The antibody Fv in this study covers a patch of loops, flanked by short helices and strands, on a fungal protein: a non-catalytic module family EXPN protein from Agaricomycetes, or possibly one domain of it. This surface mixes glycines and prolines with exposed acidic side chains.

Target sequence: MRLLVQLFALATLFTMTAAQNHTGTLFTFDPGLGACGFTNTSDQSVASVSQTFFSAFPGATENPNDNPICTHTLTITFHNTSVTAQIVDVCPGCPDFNVGLSPSAFTKFAPISQGIVNNVTWVVN

Starting design: VH: QVQLVQSGAEVKKPGESVKVSCKASGYGFLISFLHWVRQAPGQGLEWMGWIYPASGETQYNEKFKGRVTITADKSTSTAYMELSSLRSEDTAVYYCARFRYREAYWGQGTTVTVSS VL: DIQMTQSPSSLSASVGDRVTITCKASQNIKSWLAWYQQKPGKAPKLLISSATTLQSGVPSRFSGSGSGTDFTLTISSLQPEDFATYFCQQLNKLPFTFGQGTKVEIK

Structure prediction before any mutation:
């Protein structure tokens, strides 16, 4: 009696979409009720992106609350400092690759009074 | 608690300039975009531009390019919109506004009348 | 620029009527649309954000629908306090643009 189960080569195709590094201006923003439907505060580590970037995110729907980006974090790097923040909002009228951080997260890079940091690198996780 | 309090009504002649103020409170003025929108009598609303007060960066509606200047005074949490070379069609109520994607706050409006 | 066209420009209705106001964008704005109520001599008040999201404190008789280019504000049962002008705003692209408004009059 032969029971030879030819094992199937499990070729799980891991199509890992390469995380795209973006370069843009980091700004700080005042959190509140955001595009993802959450209410956030300045002491939480949260982020915003441009409405162009938000709308182009794979799986984006008619309802901003249902945008898959709302379940993602992003990591911003400037010099040797990195900060990770939950994506919760959009910045209406912002350039495509500008990215926002709540005050508590932004202060890892610069004082609030500075308001922006040019030429940061960031990626959606 | 977000408040945007604007300066009082203005009467101007054609060719003059007007400067409207908007004092903000109850939110992070430096780190929030502040917009200017106008409404002519019996007409719709028209977006004029925004400022990000911390950096002083602005963007303007091309329709007003060269005539509108938006500025901010960080120390007083006050934004200003100046419109030059006024014409009768510039008669409108001018609003400052804070547009968040899920919220919007408006100043009370400033009536500017341009007449000879 | 993205043109926003509202219809009708005005309407008269009775208390309890269902009122429907439409807004059409000249190009696809996804769901980046807000609805406002404005009473005479007052600043606009946000009713609906993101085409469908009812603002806190706004009565549930107000609702928004649509995406892309065609959007609708519905008042399911008109009340006396709903006498106002209603307008849409697109936030998809600068310059932000507004519909010309719909005046709702109560018979």
């Amino acid at each position: 009696m032969r029971l030879l189960v030819q094992l199937f080569a499990l070729a799980t195709l891991f199509t890992m979409t390469a995380a795209q590094n973006h370069t843009g201006t980091l700004f700080t923003f005042d959190p509140g009720l955001g595009a993802c439907g959450f209410t956030n505060t300045s002491d939480q580590s949260v982020a915003s992106v441009s409405q162009t970037f938000f709308s182009a995110f794979p799986g984006a729907t008619e309802n901003p609350n249902d945008n898959p980006i709302c379940t993602h974090t992003l990591t911003i790097t400037f010099h040797n400092t990195s900060v990770t923040a939950q994506i919760v909002d959009v910045c209406p009228g912002c350039p495509d690759f500008n990215v926002g951080l709540s005050p508590s997260a932004f202060t890892k890079f610069a004082p609030i009074s500075q308001g922006i940091v040019n030429n940061v690198t960031w990626v959606v996780n | 608690q977000v408040q945007l309090v604007q300066s009082g009504a203005e009467v101007k002649k054609p060719g003059e300039s007007v400067k409207v103020s908007c004092k903000a409170s109850g939110y992070g003025f430096l780190i929030s975009f502040l917009h200017w929108v106008r409404q002519a009598p019996g007409q719709g609303l028209e977006w004029m531009g925004w400022i990000y007060p911390a950096s002083g960066e602005t963007q303007y509606n091309e329709k007003f390019k060269g005539r509108v200047t938006i500025t901010a005074d960080k120390s007083t949490s006050t934004a200003y919109m100046e419109l030059s070379s006024l014409r009768s069609e510039d008669t409108a109520v001018y609003y400052c506004a804070r547009f968040r994607y899920r919220e919007a706050y408006w100043g009370q409006g400033t009536t500017v009348t341009v007449s000879s | 620029d993205i043109q926003m066209t509202q219809s009708p420009s005005s309407l008269s209705a009775s208390v309890g009527d269902r009122v429907t106001i439409t807004c059409k964008a000249s190009q696809n704005i996804k769901s980046w649309l807000a609805w406002y109520q404005q009473k005479p001599g007052k600043a606009p008040k946000l009713l609906i954000s993101s085409a469908t999201t009812l603002q806190s404190g706004v009565p549930s008789r107000f609702s928004g629908s649509g995406s892309g280019t065609d959007f609708t504000l519905t008042i399911s049962s008109l009340q006396p306090e709903d006498f106002a002008t209603y307008f849409c705003q697109q936030l998809n692209k600068l310059p932000f643009t507004f519909g010309q408004g719909t005046k709702v009059e109560i018979k």

All structures and effects described here come from computation, and none from experiment. Numbering is sequential along each chain. Binder residues are marked VH or VL, and unmarked residues belong to the target. Each design is compared with the parent sequence, the best one so far.

## Design 1

The substitution is VL Lys30Tyr, in CDR-L1, where the lysine rests against Ser55. The design is predicted to bind better and becomes the parent sequence. Tyrosine keeps that contact, while VH Tyr101 gains Gly34 and VL Phe96 gains Gly93. An uncharged side chain may suit this helix surface better.

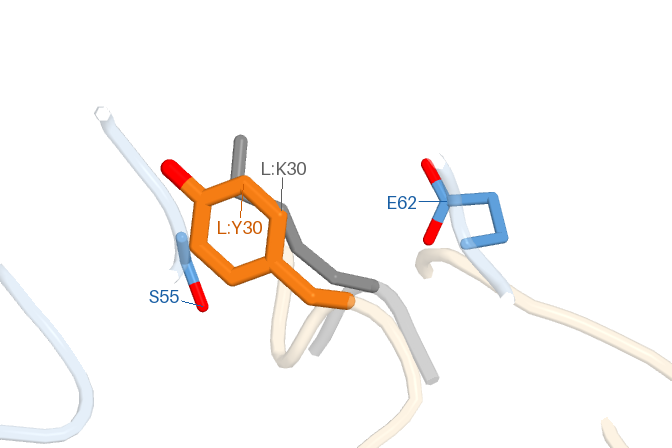
VL Lys30Tyr near Ser55 and Glu62, with the old side chain gray, the new one orange and target residues blue. In every panel, a dashed line is a polar contact in that particular model; a bond that most other predictions lack is treated as absent in the text.

## Design 2

VH Ile31Leu alters a CDR-H1 residue lying across Thr28, Phe29 and Asp30. Predicted binding is worse. Leucine reaches Ile112 but loses Phe29, suggesting that shape matters here as well as hydrophobicity.

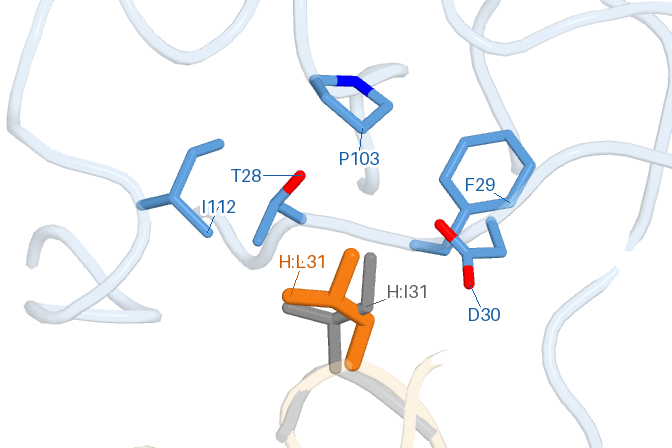
VH Ile31Leu with Thr28, Phe29, Asp30, Pro103 and Ile112.

## Design 3

VL Tyr30Lys/Lys93Ser restores the lysine beside Ser55 and replaces a CDR-L3 residue that grazes Thr52. The pair is predicted to bind worse. VL Lys30 still meets Ser55, and VL Ser93 only brushes Gln51. Undoing design 1 probably explains the loss, though the serine may contribute.

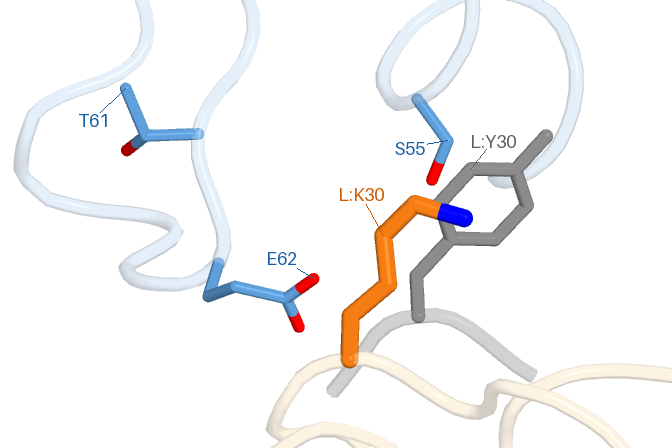
VL Tyr30Lys with Ser55, Thr61 and Glu62.

## Design 4

VL Ser50Asp changes a CDR-L2 residue in faint contact with Pro64. Predicted binding is about the same. Aspartate sits more closely against the proline, but lost contacts elsewhere, including a hydrogen bond from VL Ser31 to the Glu62 backbone, may offset this.

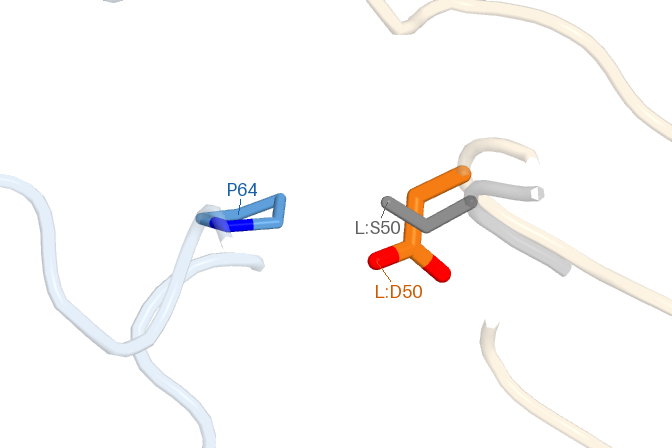
VL Ser50Asp beside Pro64.

## Design 5

VH Arg100Asn removes a CDR-H3 arginine that hydrogen-bonds to the Asp30 backbone. This design is predicted to bind far worse. Asparagine lies against Pro92 instead, and VH Tyr101 trades Pro64 for backbone hydrogen bonds with Gly34 and Ala35. The short amide probably cannot reach a polar partner around Asp30 and Asp89.

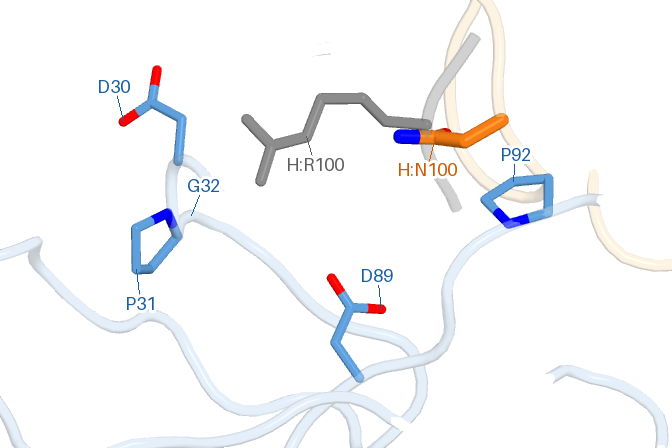
VH Arg100Asn among Asp30, Pro31, Gly32, Asp89 and Pro92.

## Design 6

VH Ala54Tyr is combined with VL Leu94Phe. The CDR-H2 alanine skims the stretch from Ile112 to Gly115, and the CDR-L3 leucine touches Gly93. Together they are predicted to bind much worse.

The tyrosine lies along that stretch and hydrogen-bonds to the Ile112 backbone, while the phenylalanine adds Pro92. However, VH Tyr52 loses Gly115 and VH Ser55 loses Ile116. Crowding may displace CDR-H2, though either substitution could be responsible.

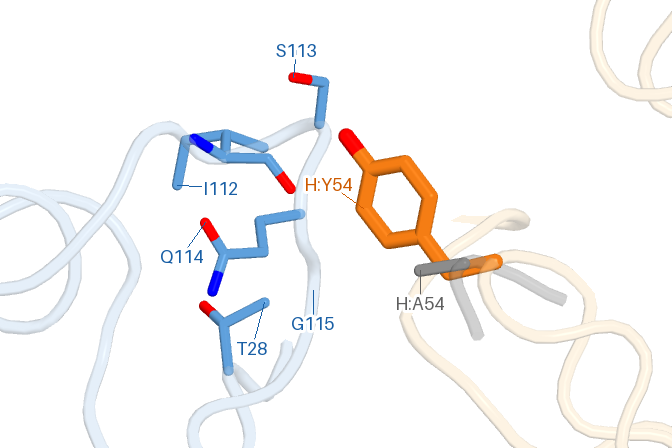
VH Ala54Tyr with Thr28 and Ile112 through Gly115.

## Design 7

VH Tyr52Met replaces a CDR-H2 residue that hydrogen-bonds to the Thr28 and Gly115 backbones and leans on Gly115 and Ile116. The prediction is essentially unchanged. Methionine contacts Phe27, and VH Ile31 gains a backbone hydrogen bond with Asp30. The tyrosine's bonds therefore seem replaceable.

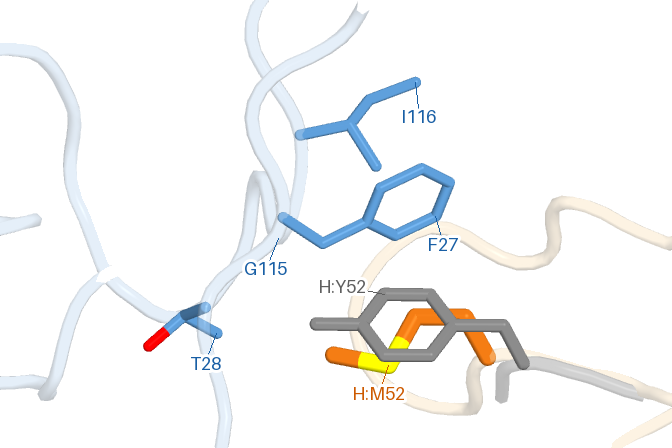
VH Tyr52Met with Phe27, Thr28, Gly115 and Ile116.

## Design 8

VH Ile31Gly/Ala54His changes both the isoleucine covering Thr28 to Asp30 and the alanine beside Ile112 to Gly115. Binding is predicted to be far worse. Glycine makes only glancing contact with Thr28 and Phe29, while histidine presses against Ile112 and Gly115. Lost packing and added bulk are both plausible causes and cannot be separated here.

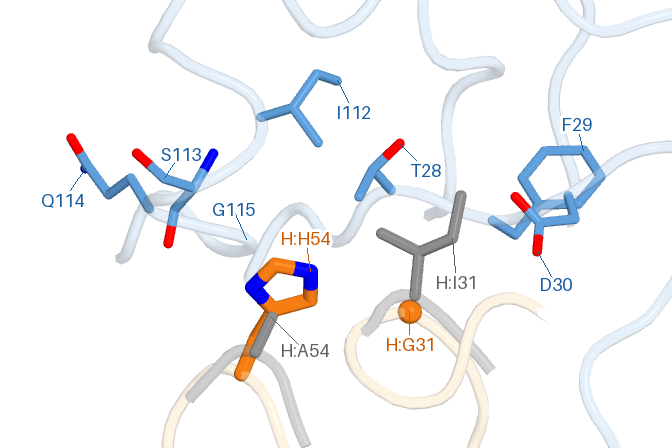
VH Ile31Gly/Ala54His with Thr28 through Asp30 and Ile112 through Gly115.

## Design 9

VH Ser32Pro and VL Lys93Arg replace residues that lightly touch Asp30 and Thr52, respectively. Predicted binding holds level. The proline has no persistent target contact, and the arginine just reaches Thr52 and Asp96. Both positions appear peripheral.

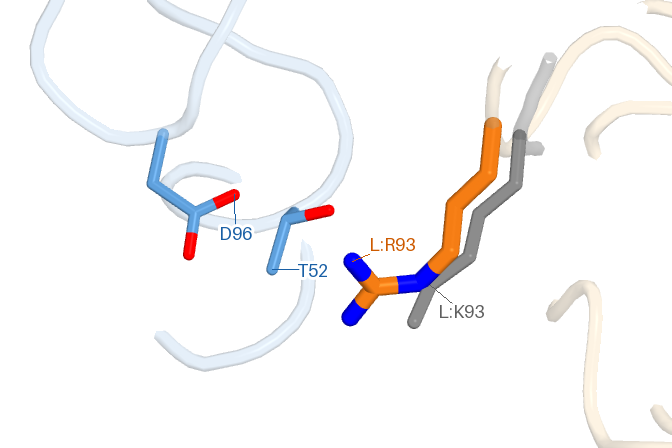
VL Lys93Arg near Thr52 and Asp96.

## Design 10

VH Arg100His replaces the arginine bonded to the Asp30 backbone. The design is predicted to bind about as well as the parent sequence. Histidine hydrogen-bonds to Asp89, a partner that asparagine does not engage in design 5. A polar link to either aspartate may be enough.

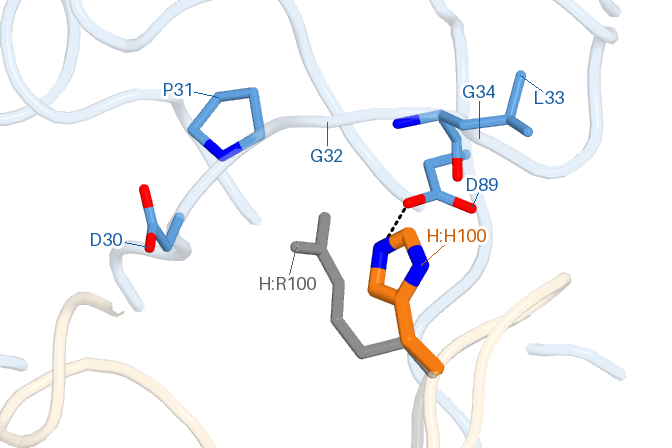
VH Arg100His with Asp30 through Gly34 and Asp89.

## Design 11

VL Tyr30Ser removes the ring resting on Ser55. There is little change in predicted binding, although serine makes only a slight contact with Glu62. The gain in design 1 may thus owe more to removing lysine than to adding an aromatic ring.

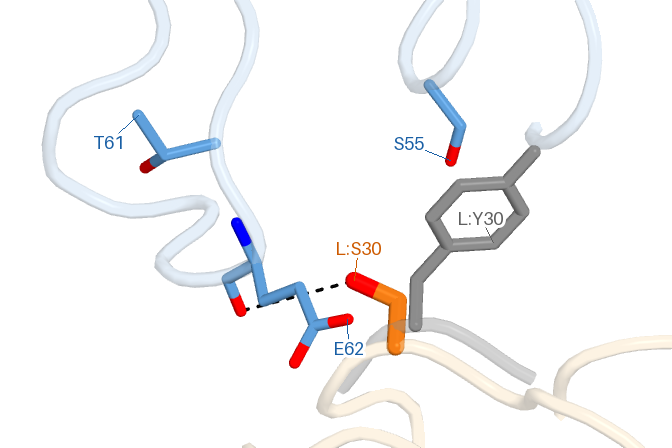
VL Tyr30Ser with Ser55, Thr61 and Glu62.

## Design 12

VL Asn92Leu changes a CDR-L3 residue that now only grazes Gln51. It is predicted to bind better and is carried forward in the parent sequence. Leucine settles against Gln51 and Thr52, and new hydrogen bonds join VL Trp32 to the Gln51 backbone and the VL Leu91 backbone to that of Gly93. Closer packing on the helix probably outweighs the contacts that VH Phe33 loses with Cys91 and Cys94.

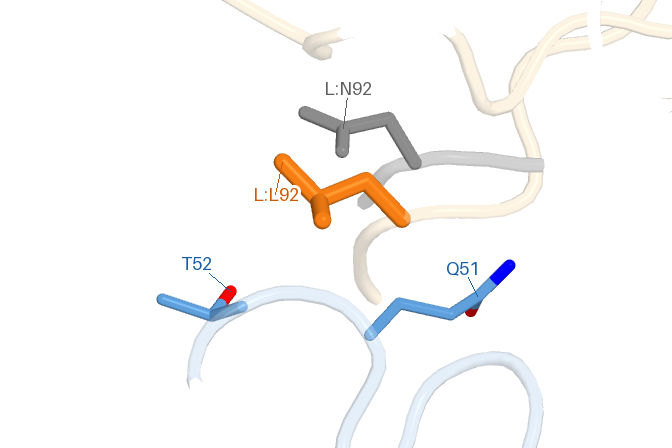
VL Asn92Leu against Gln51 and Thr52.

## Design 13

VH Ala54Asp places a charge where alanine skims Ile112 to Gly115. The model predicts far worse binding. Aspartate meets Ser113 and Gly115, and VH Tyr52 loses its bond to Gly115, although design 7 tolerates that loss. Together with designs 6 and 8, this suggests too little room for larger side chains, with an unpaired charge perhaps adding to the cost.

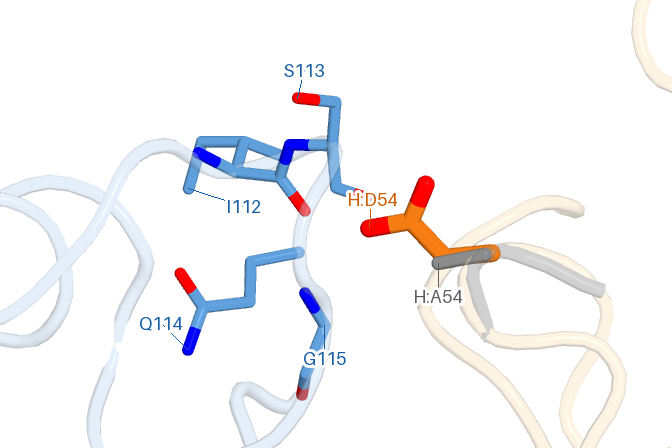
VH Ala54Asp beside Ile112 through Gly115.

## Design 14

VH Tyr101Arg replaces the CDR-H3 ring lying on Gly34, Ala35 and Pro64. The result is predicted to bind worse. Arginine touches Ala35, Pro64 and Val90 but forms no salt bridge, and the bond between VL Leu91 and Gly93 disappears. This largely nonpolar patch likely suits a ring better than a charge.

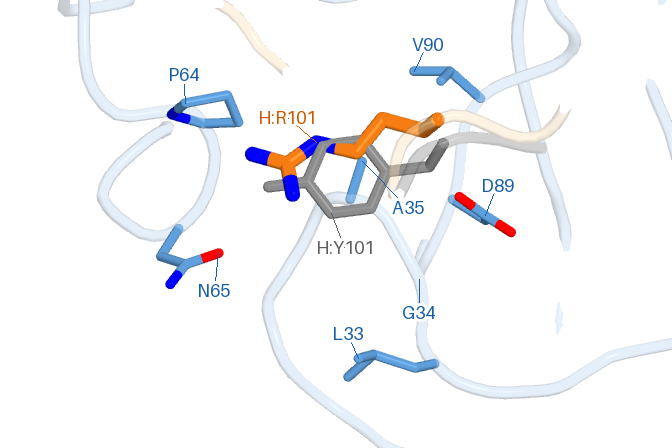
VH Tyr101Arg with Leu33 through Ala35, Pro64, Asn65, Asp89 and Val90.

## Design 15

VH Ile31Pro puts a rigid residue in place of the isoleucine on Thr28, Phe29 and Asp30. Predicted binding comes out worse. Proline touches the same residues, so the contacts alone do not explain the drop. Like leucine, it may fit them less snugly.

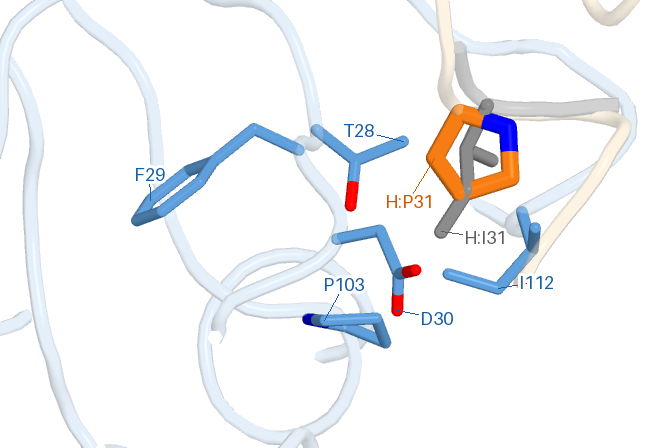
VH Ile31Pro with Thr28 through Asp30, Pro103 and Ile112.

## Design 16

VH Ser55Ala is paired with VL Trp32Leu. The CDR-H2 serine touches Ile116. The CDR-L1 tryptophan contacts Gln51, Phe54, Pro64 and Val90, and hydrogen-bonds to Ser55 and the Gln51 backbone. The design is predicted to bind better, and both substitutions enter the parent sequence.

Alanine retains Ile116, and leucine touches Gln51 and Pro92. VH Tyr101 shifts from Gly34 to Val90, while VH Arg102 gains packing and a backbone hydrogen bond at Gly34. The smaller leucine may let CDR-H3 settle, and alanine may better match the nonpolar Ile116, but neither is tested alone.

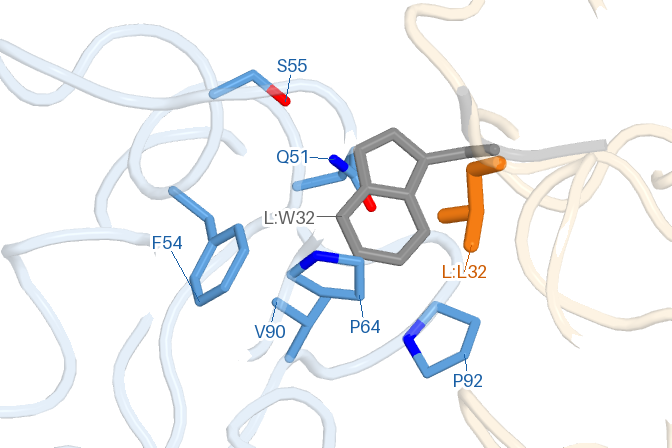
VL Trp32Leu with Gln51, Phe54, Ser55, Pro64, Val90 and Pro92.

## Design 17

VH Phe99Asp changes a CDR-H3 residue with only marginal contact to Pro92. Much worse binding is predicted. Aspartate is equally marginal, yet VH Arg102 loses its packing on Ala35, and VL Tyr30 loses Gln51 and Thr52. The phenylalanine may support the binder's own loops, and a negative charge may also be unwelcome near this acidic surface.

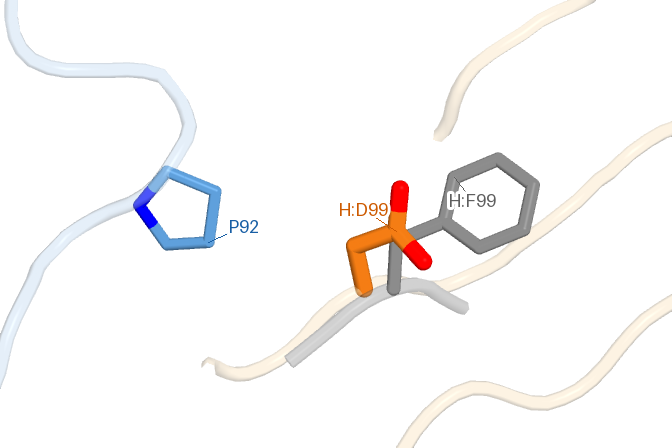
VH Phe99Asp near Pro92.

## What the target favors

The best design is design 16, which carries VH Ser55Ala and VL Lys30Tyr/Trp32Leu/Asn92Leu. It is predicted to bind far better than the starting design, and its interface is modelled with confidence.

Final sequence: VH: QVQLVQSGAEVKKPGESVKVSCKASGYGFLISFLHWVRQAPGQGLEWMGWIYPAAGETQYNEKFKGRVTITADKSTSTAYMELSSLRSEDTAVYYCARFRYREAYWGQGTTVTVSS VL: DIQMTQSPSSLSASVGDRVTITCKASQNIYSLLAWYQQKPGKAPKLLISSATTLQSGVPSRFSGSGSGTDFTLTISSLQPEDFATYFCQQLLKLPFTFGQGTKVEIK

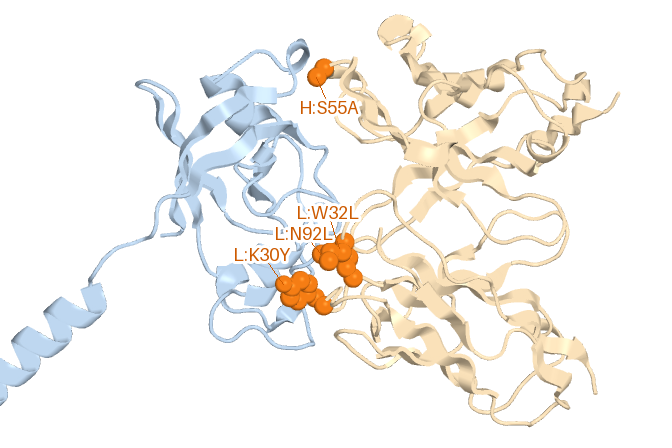
The final complex, with the target pale blue, the binder pale orange and side chains that differ from the start as orange spheres.

In the model, CDR-H3 supplies most of the polar contacts. VH Arg98 forms a salt bridge with Asp30, and VH Arg102 hydrogen-bonds to Asn65 and the Gly34 and Ala35 backbones, though neither arginine is varied. The predictions favor arginine or histidine at VH 100, tyrosine at VH 101 over Ala35, Pro64 and Val90, and phenylalanine at VH 99. They also favor isoleucine at VH 31 against Thr28 to Asp30, and a small alanine at VH 54, while VH 52 accepts tyrosine or methionine.

Along the helix bearing Gln51, the predictions favor uncharged side chains: tyrosine or serine at VL 30, leucine at VL 92, and leucine at VL 32 together with alanine at VH 55. They argue against lysine at VL 30, leucine or proline at VH 31, aspartate and probably bulky residues at VH 54, aspartate at VH 99, asparagine at VH 100 and arginine at VH 101.